Q: The target is a YtkA-like domain-containing protein from Ramlibacter, and the binder is a 76-residue minibinder. Every structure and every outcome discussed here is a model's prediction, not a laboratory measurement.
Target sequence: MQRTMQRRSLLVSSAMLALGVAAGCNADARVRPPQDTAEYATERSSSAGSFRVTYSTDAPVPVGRLHAWTLHIAQIDGTPVTDATIAVDGDMPEHRHGLPTRPRVTRNLGNGDYLLEGVKFQMGGWWVMDFDITAGGHTERVRFNLQLKK
Starting binder sequence: DDDDDEDDAELREVLDPDELAEFYRDLAELKRLFRAAILEELAGASAAAQERRIAEVRRETRRETLRNFLAWYRGR

The two are predicted to dock like this:
């Protein structure tokens, strides 16, 4: 069961004063799309900087249709990462809805390329695609933002 | 097609005909894609191991797609 509040509950239980904490209690409720265009790049570094990750599609990312992504994963120096395990999660933070499907990496294409199949964005708007990449004995996260029209 | 009839009745209660058709079209395509991937990934495994994994992923795909779609539908 996805207990989406579990980590937030643990953070809230810290020894913080009620008045100051009450003033900040709406922080999670005000999730908004990034305004900086750099946050929408199709090439991003992973959370600790070990990986450089790029996604691509054969055509502009569609709304309402199943499609595939190709992920390229490399070390910072450009060396392809060919043995990654990849977990994916997609979400619309403003709507608090996930993807209507569960995409899976279905093929390791070689040279650091991985085929992610079963991607579908049910509606337009701001989407977040998070990837947990495990290679070399550690796991790092990369986040892609998309603003999809129509 | 080879899925549980009880689940089909539940979907028909909730979805209009166009939504239902879209759901089954997507589900069939996902099942096809993931079956092909499993057969390729496990080409060196026994037929029994392949069938067991395909059946597992097929059930997970149906369950997750139903849950995700209904969550989206009811929460929009």
């Amino acid at each position: 069961m996805q207990r989406t509040m579990q980590r937030r509950s643990l953070l809230v239980s810290s020894a913080m004063l009620a008045l100051g904490v009450a003033a900040g209690c709406n922080a999670d409720a005000r999730v908004r799309p990034p305004q900086d265009t750099a946050e929408y790049a199709t090439e991003r570094s992973s959370s600790a900087g070990s990986f450089r990750v790029t996604y691509s599609t054969d055509a502009p990312v569609p709304v309402g249709r199943l499609h595939a992504w190709t992920l390229h994963i490399a070390q910072i120096d450009g060396t392809p990462v060919t043995d990654a395990t990849i977990a994916v999660d997609g979400d619309m933070p403003e709507h608090r809805h996930g993807l209507p499907t569960r995409p899976r990496v279905t093929r390791n294409l070689g040279n650091g390329d991985y085929l992610l199949e079963g991607v579908k964005f049910q509606m337009g708007g701001w989407w977040v695609m998070d990837f947990d990449i495990t290679a070399g004995g550690h796991t790092e996260r990369v986040r892609f933002n998309l603003q999809l029209k129509k | 097609d080879d899925d549980d009839d009880e689940d089909d009745a539940e979907l028909r209660e909730v979805l209009d005909p166009d939504e239902l058709a879209e759901f089954y079209r997507d589900l069939a395509e996902l099942k096809r894609l993931f079956r092909a991937a499993i057969l390729e990934e496990l080409a060196g495994a026994s037929a029994a191991a392949q069938e067991r994994r395909i059946a597992e992923v097929r059930r997970e795909t149906r369950r997750e797609t139903l849950r995700n779609f209904l969550a989206w539908y009811r929460g929009r």
The first variant changes one residue, Glu64 to Lys. Glu64 sits on the binder's helix 3, where it lies against the target's Arg102 and forms a salt bridge with it. What does the mutation do?

A: It is predicted to be strongly deleterious, so the starting design remains the running best. No reliable placement of Lys64 against the target emerges, so its new contacts can't be described. The likely reason is charge: an acid that attracts an arginine has become a base that repels it.

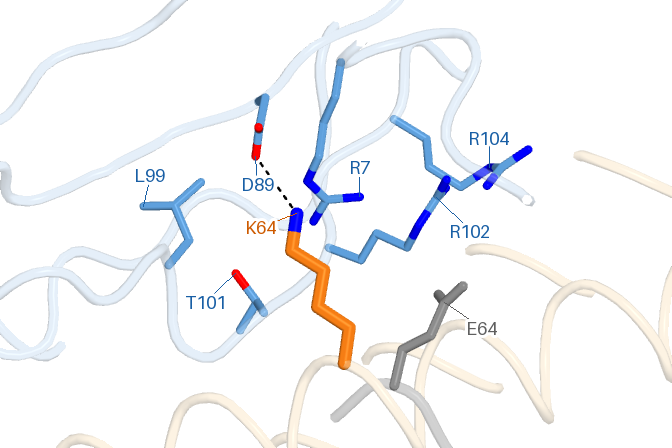
Close-up of Glu64 to Lys, with the old side chain in gray, the new one in orange and target residues including Arg102 and Arg104 in blue. Only one of the repeated predictions is pictured each time, with dashes for its possible hydrogen bonds; a bond that most other predictions lack is treated as absent in the text.

Q: The next variant carries three mutations: Asp16 to Thr, Arg53 to Glu and Phe69 to Tyr. Asp16 is in a loop and has no lasting contact with the target. Arg53, on helix 3, sits near the target's Arg104, which has the same charge. Phe69, also on helix 3, only grazes Pro100 and Gln122. How does the set fare?

A: Together the three are predicted to strengthen binding, and the variant becomes the running best. The binder settles into a somewhat different pose. Tyr69 now rests on Pro100 and hydrogen-bonds to Lys120, Glu53 makes only a faint contact with Leu11, and Thr16 touches nothing. Elsewhere, Trp72 gains contact with Trp127, and Tyr73 a hydrogen bond to Gln122. Removing a like-charge pair and adding a hydroxyl that can hydrogen-bond may both help, but the set can't say which mutation matters.

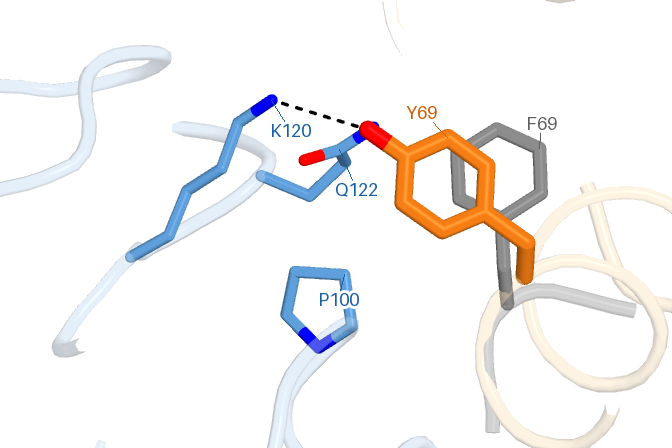
Close-up of Phe69 to Tyr, with the old binder laid onto the new pose and the target's Pro100, Lys120 and Gln122 drawn.

Q: From that new running best, Lys31 to Asn is tried. Lys31 is on helix 2 and has no lasting contact with the target. Does a mutation there matter?

A: Predicted affinity rises, and Asn31 is carried forward. Yet Asn31 doesn't touch the target either, and no other contact is reported to change. The contacts leave this gain unexplained.

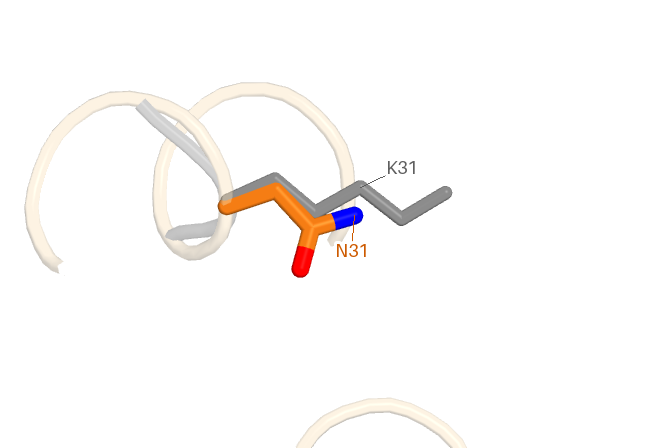
Close-up of Lys31 to Asn, where no target residue is close enough to be drawn.

Q: Leu33, on helix 2, lies against the target's Glu117. What happens with Leu33 to Tyr?

A: This one is expected to hurt, and the running best is unchanged. Tyr33 still lies against Glu117, and the binder's Glu53 even picks up a salt bridge with Arg8, while Glu40 loses its packing against Arg107. Perhaps the larger, more polar ring suits this spot less well than leucine does.

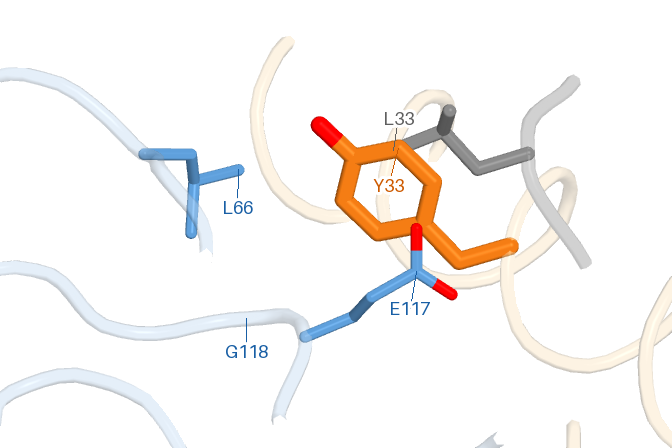
Close-up of Leu33 to Tyr, with the target's Leu66, Glu117 and Gly118 drawn.

Q: Ala71, on helix 3, makes only slight contact with the target's His97. What does the slightly larger Val bring in Ala71 to Val?

A: The mutation is predicted to be neutral, and the running best keeps Ala71. Val71 brushes Arg96 as well as His97, but both contacts are slight. A small nonpolar residue has been exchanged for another, which fits the lack of effect.

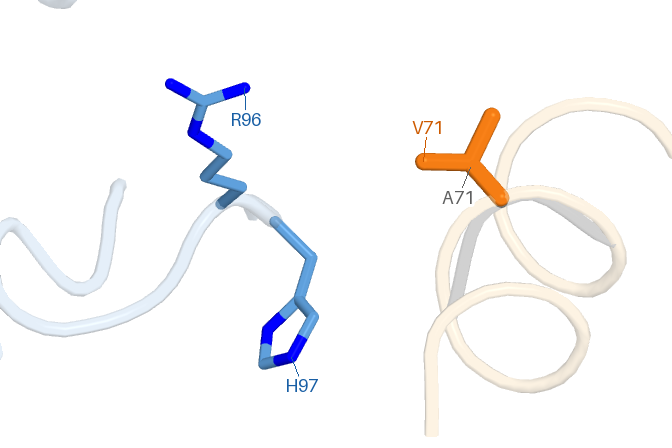
Close-up of Ala71 to Val, with the old binder laid onto the new pose and the target's Arg96 and His97 drawn.

Q: Now three mutations on helix 2 arrive together: Asp26 to Glu, Ala37 to Pro and Glu41 to Ser. Asp26 touches Leu66 and Lys120 and forms a salt bridge with Lys120. Ala37 sits against Thr106, and Glu41 against Arg3. What is the combined result?

A: The combination is predicted to be severely damaging, and it is dropped. Glu26 keeps the salt bridge with Lys120 and adds contact with Thr101, and Pro37 still meets Thr106, but Ser41 reaches nothing. Further away, Tyr69 loses both Pro100 and its hydrogen bond to Lys120, and Glu40 loses its packing against Arg107. Proline fits poorly inside a helix, so it is a natural suspect, though this variant alone can't convict it.

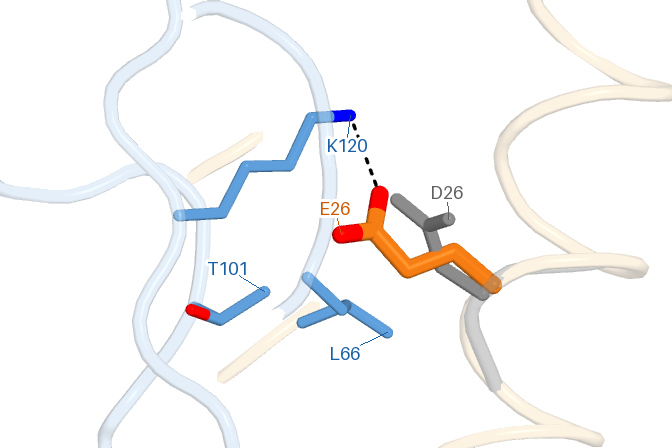
Close-up of Asp26 to Glu, with the old binder laid onto the new pose and the target's Leu66, Thr101 and Lys120 drawn.

Q: Phe34, on helix 2, covers the target's Arg104 and Thr106. Can a polar side chain do the job, as in Phe34 to Gln?

A: The model expects weaker binding, so Phe34 stays in the running best. Gln34 keeps only a slight contact with Arg104 and loses Thr106. The binder's Thr61 gains a hydrogen bond to Arg104, which evidently doesn't make up for it. The loss of a large aromatic surface is the probable cause.

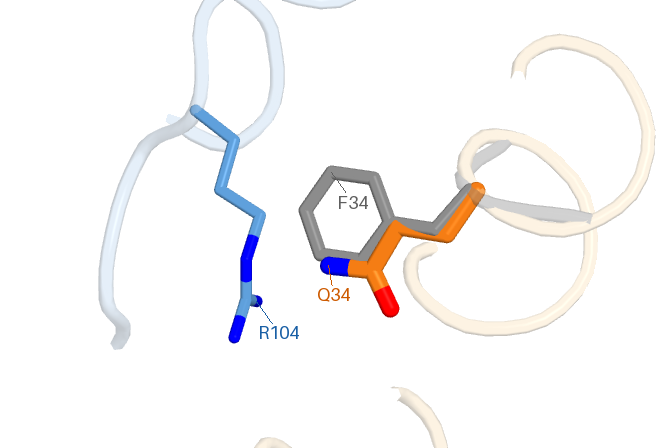
Close-up of Phe34 to Gln, with the old binder laid onto the new pose and the target's Arg104 drawn.

Q: Tyr69, brought in earlier on helix 3, rests on Pro100 and hydrogen-bonds to Lys120. With a lysine so near, how does an acid fare in Tyr69 to Glu?

A: It is predicted to weaken binding, and Tyr69 is retained. Glu69 hydrogen-bonds to Gln122, but no salt bridge with Lys120 is reported. Contact with Pro100 is gone, both from this position and from Trp72. Losing the aromatic ring beside a proline probably costs more than the new hydrogen bond returns.

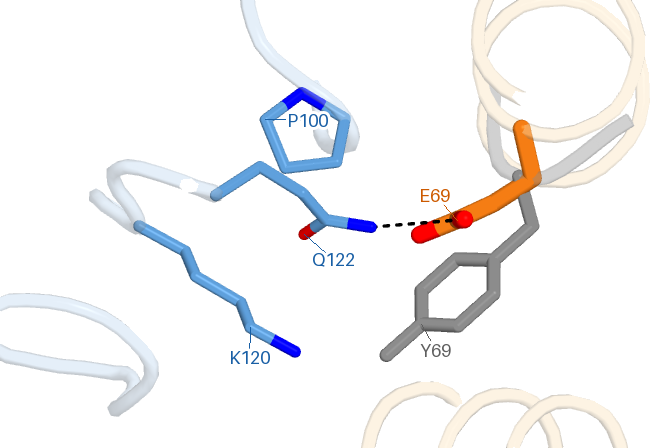
Close-up of Tyr69 to Glu, with the target's Pro100, Lys120 and Gln122 drawn.

Q: Back to Glu64, which in the present running best touches Arg102 and forms its salt bridge with Arg104. What does Glu64 to Arg do?

A: Predicted affinity falls sharply, and Glu64 remains. Arg64 still lies against Arg102, but now as one positive charge beside another. As with lysine here, repulsion in place of attraction is the likely explanation.

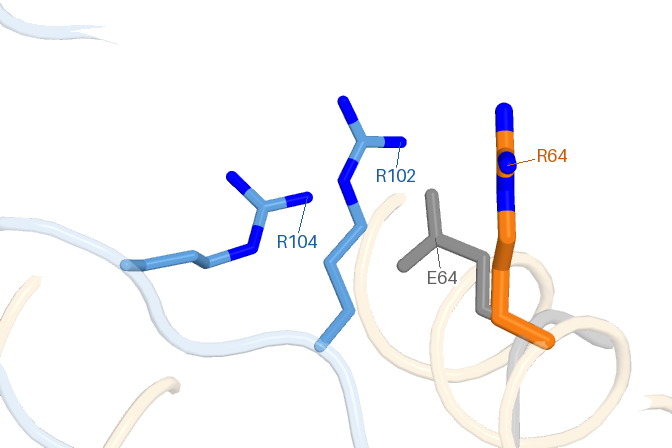
Close-up of Glu64 to Arg, with the target's Arg102 and Arg104 drawn.

Q: Glu53 came in with the earlier triple and has no lasting contact with the target in the running best. What if its charge is removed, with Glu53 to Ala?

A: The change is predicted to be tolerated, with essentially no difference, and the running best keeps Glu53. Ala53 has no lasting contact either. A negative charge at this position therefore seems unnecessary, although the variant doesn't test whether removing the original arginine helped.

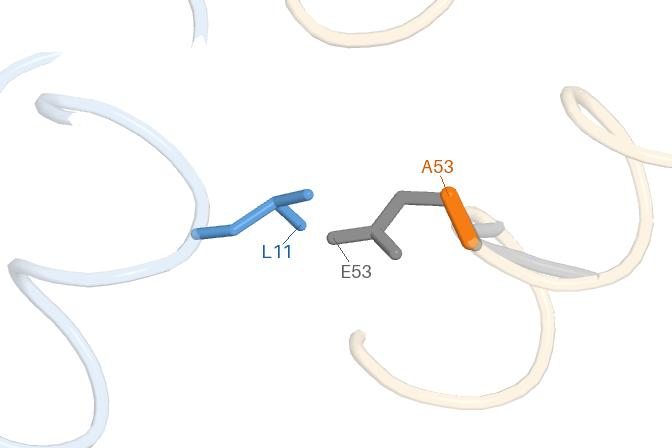
Close-up of Glu53 to Ala, with the old binder laid onto the new pose and the target's Leu11 drawn.

Q: Glu41, on helix 2, lies against the target's Arg3. What follows from Glu41 to Gln, which removes the charge but keeps a similar size?

A: Nothing much: the mutation is predicted to be neutral, and the running best stands. Gln41 gives up Arg3, and its side chain hydrogen-bonds to the backbone of Thr106 instead. One modest polar contact may simply replace another.

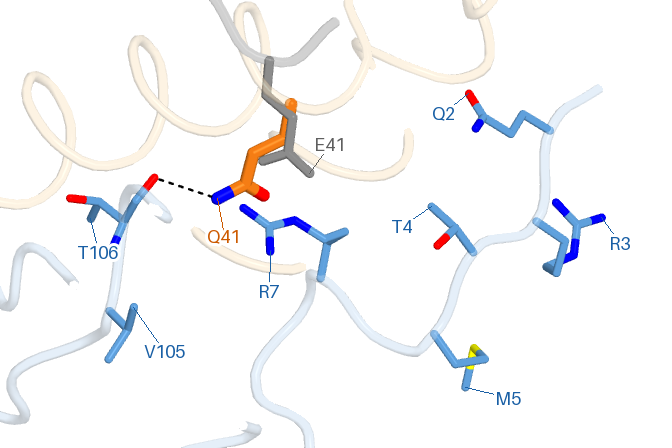
Close-up of Glu41 to Gln, with target residues including Arg3, Thr4 and Thr106 drawn.

Q: Phe34 is tested again, this time as Phe34 to Arg. In the running best it still covers Arg104 and Thr106. Is a long, charged side chain any better here?

A: No, it is predicted to be deleterious, and Phe34 stays. The side chain of Arg34 hydrogen-bonds to the backbone of Arg102, but it also lies against Arg104, which carries the same charge. Trp72 loses its contact with Pro100 and its hydrogen bond to the backbone of Gly98. As with glutamine, the aromatic surface is lost, and here repulsion probably adds to the cost.

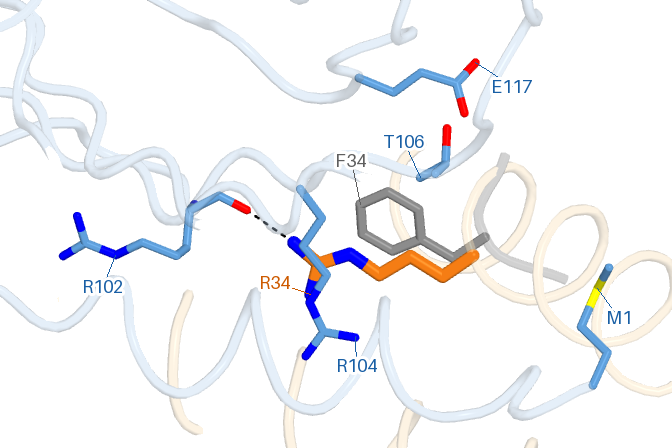
Close-up of Phe34 to Arg, with target residues including Arg102, Arg104, Thr106 and Glu117 drawn.

Q: Trp72, on helix 3, has many partners: Met92, His97, Pro100, Gln122, Met123 and Trp127, plus a hydrogen bond to the backbone of Gly98. What does the much smaller Ile do in Trp72 to Ile?

A: It is predicted to be beneficial, and Ile72 enters the running best. Ile72 keeps His97, Pro100 and Gln122 but loses the other partners. Asn68 gains a hydrogen bond to the backbone of Thr101, while Asp26 loses Leu66, Glu40 its packing against Arg107, and Tyr69 its hydrogen bond to Lys120. On balance the contacts shrink, so they don't account for the improvement.

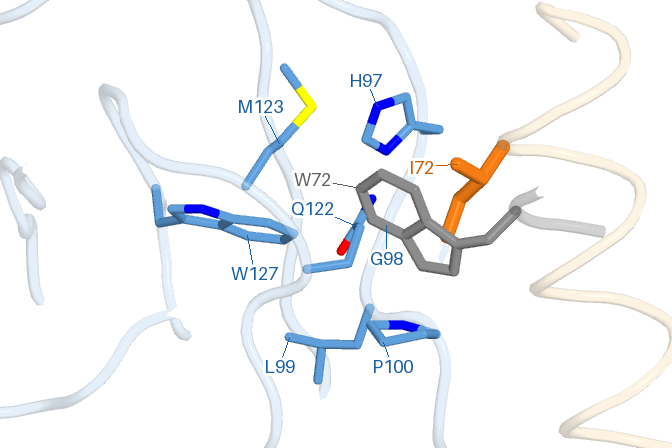
Close-up of Trp72 to Ile, with target residues including His97, Pro100, Gln122 and Trp127 drawn.

Q: Starting from the Ile72 design, three mutations come together: Glu40 to Lys, Glu41 to Val and Asn68 to Tyr. Glu40, on helix 2, forms a salt bridge with Arg107, and its neighbour Glu41 only skims Thr4. Asn68, on helix 3, touches Leu99 and Pro100 and hydrogen-bonds to the backbone of Leu99 and Thr101. What is the outcome?

A: Binding is predicted to weaken greatly, and the set is rejected. The pose moves. Lys40 now faces Arg107 with a matching charge, Val41 touches nothing, and Tyr68 contacts Pro100, Thr101 and Arg102 without the former hydrogen bonds. Phe34 also loses Glu117. Charge repulsion at 40 and the lost hydrogen bonds at 68 are both plausible causes, but they can't be separated here.

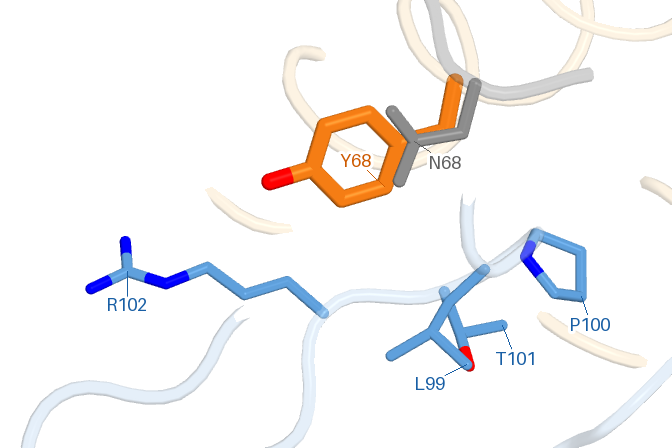
Close-up of Asn68 to Tyr, with the target's Leu99, Pro100, Thr101 and Arg102 drawn.

Q: Leu42 is on helix 2 and has no lasting contact with the target. What comes of Leu42 to Glu, a switch from nonpolar to charged?

A: Predicted affinity hardly moves, and the running best keeps Leu42. Glu42 makes no lasting contact either. The pose adjusts, Glu41 gains a salt bridge with Arg107, and Asp26 loses Thr101. A position away from the target may tolerate such a switch.

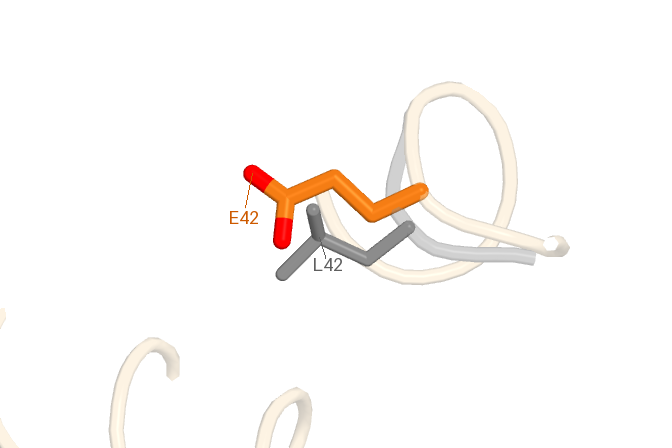
Close-up of Leu42 to Glu, with the old binder laid onto the new pose and no target residue close enough to be drawn.

Q: Glu41 returns as Glu41 to Asn. In the running best it has only a slight contact with Thr4. Does this shorter polar residue change anything?

A: The swap is expected neither to help nor to hurt, and Glu41 remains. The side chain of Asn41 hydrogen-bonds to the backbone of Thr106, much as glutamine's did, while Asp26 loses Thr101. The new bond brings no predicted gain, so this position appears to have little influence.

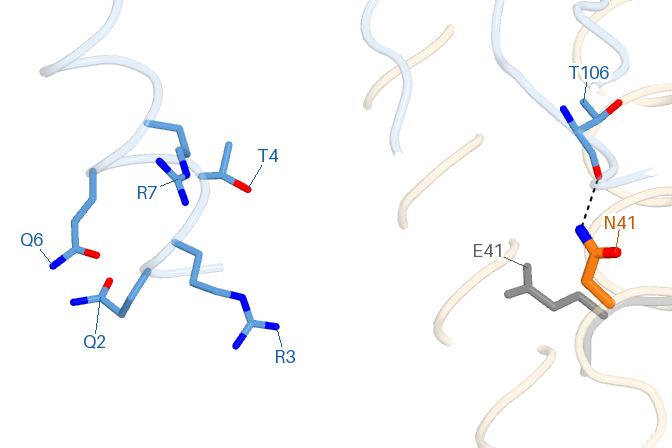
Close-up of Glu41 to Asn, with target residues including Arg3, Thr4 and Thr106 drawn.

Q: Ala37, on helix 2, sits against the target's Thr106. What does Ala37 to Asn do on its own?

A: It is predicted to be damaging, and Ala37 is kept. Asn37 stays against Thr106, and its side chain adds a hydrogen bond to that residue's backbone. But the pose shifts, Leu30 loses Gly118 and Phe34 loses Glu117. A bulkier, polar side chain probably disturbs a spot that suits a small one.

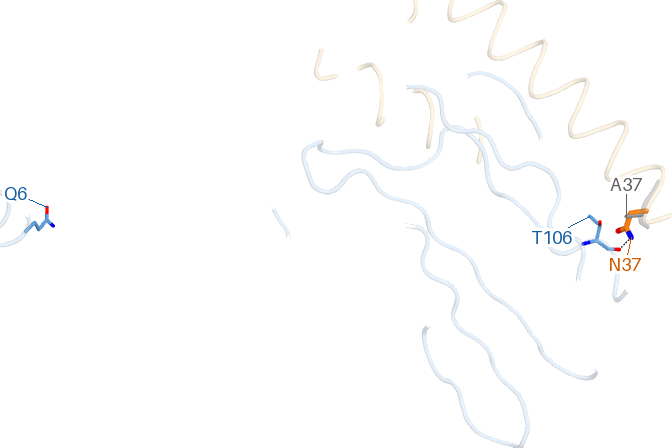
Close-up of Ala37 to Asn, with the target's Gln6 and Thr106 drawn.

Q: Glu60, on helix 3, holds a salt bridge with the target's Arg104. What is the effect of Glu60 to Met, which removes the charge?

A: The variant is predicted to be about as good as the running best, which stays in place. Met60 barely reaches Arg104, and the salt bridge is gone. Asp26 also loses Thr101, Leu30 loses Gly118 and Phe34 loses Glu117. The contacts alone would suggest a loss, so they don't explain why this is tolerated.

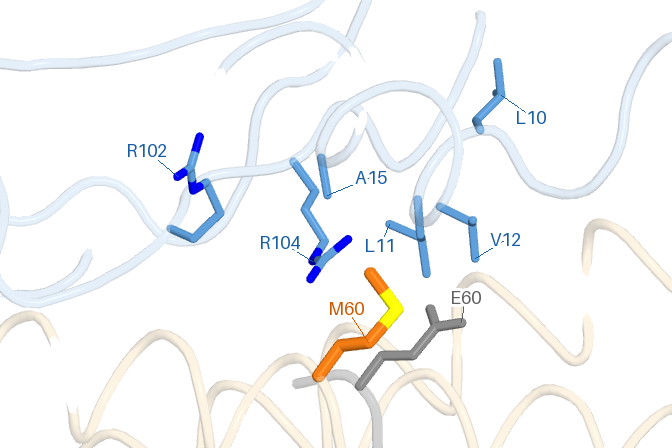
Close-up of Glu60 to Met, with target residues including Leu11, Arg102 and Arg104 drawn.

Q: Another triple combines Ala37 to Ser, Ile38 to Trp and Glu56 to Val. Ala37 sits against Thr106, while Ile38 on helix 2 and Glu56 on helix 3 have no lasting contact with the target. How does it compare?

A: The triple is predicted to weaken binding, and the running best holds. Ser37 stays against Thr106 and its side chain hydrogen-bonds to that residue's backbone, Trp38 now lies against Arg104, and Val56 touches nothing. The pose shifts, Glu60 loses its salt bridge with Arg104, and Asp26 loses Thr101. A polar group at 37 may again be unwelcome, but the other two mutations could share the blame.

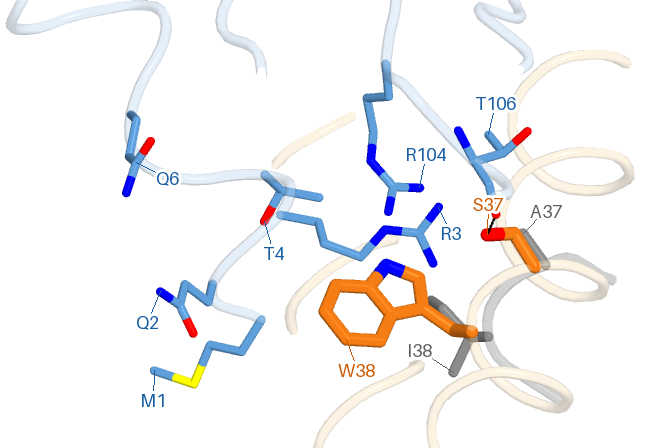
Close-up of Ala37 to Ser and Ile38 to Trp, with target residues including Thr4, Arg104 and Thr106 drawn.

Q: That is the last variant. Which design comes out on top?

A: The Ile72 design does. It differs from the start by Asp16 to Thr, Lys31 to Asn, Arg53 to Glu, Phe69 to Tyr and Trp72 to Ile, and it is predicted to bind far better than the start.
Final binder sequence: DDDDDEDDAELREVLTPDELAEFYRDLAELNRLFRAAILEELAGASAAAQEREIAEVRRETRRETLRNYLAIYRGR

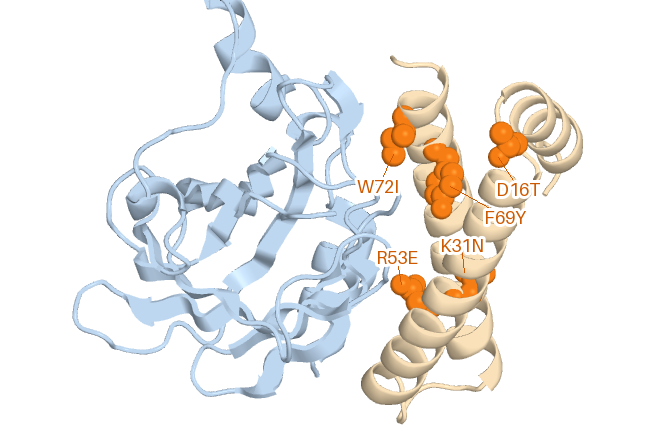
The whole final complex, with the target in pale blue, the binder in pale orange and the side chains that differ from the start as orange spheres.

Q: What, then, does this target want from a binder?

A: The predictions favor negative charge facing the target's arginines. The clearest case is position 64, where Glu meets Arg102 and both Lys and Arg are predicted to be far worse. Glu40, paired with Arg107, is best kept acidic too, though its reversal was tested only within a triple. Not every salt bridge is essential, since Met is tolerated at 60. Glu22 and Asp26 both pair with Lys120, but neither was tested alone.

Between the charges, the predictions favor nonpolar and aromatic surface. Position 34 wants Phe against Arg104 and Thr106, as Gln and Arg both lose. Position 33 prefers Leu to Tyr beside Glu117. Position 37 wants a small Ala against Thr106: Asn alone is worse, and Pro and Ser appear only in losing triples. At 69, Tyr beside Pro100 beats Glu, while its edge over Phe is not isolated. At 72, Ile is favored over Trp, a reminder that more contacts need not mean a better prediction. Asn68, with its hydrogen bonds to the target's backbone, is worth keeping, although Tyr there was tried only in a triple.

Positions 41, 42, 53 and 71 tolerate the single mutations tried, so they offer some freedom. Asn at 31 is favored over Lys for reasons the contacts don't show. Above all, avoid placing Lys or Arg against Arg102, Arg104 or Arg107, and avoid trading the nonpolar contacts at 33, 34 and 37 for polar ones, even when a new hydrogen bond looks tempting.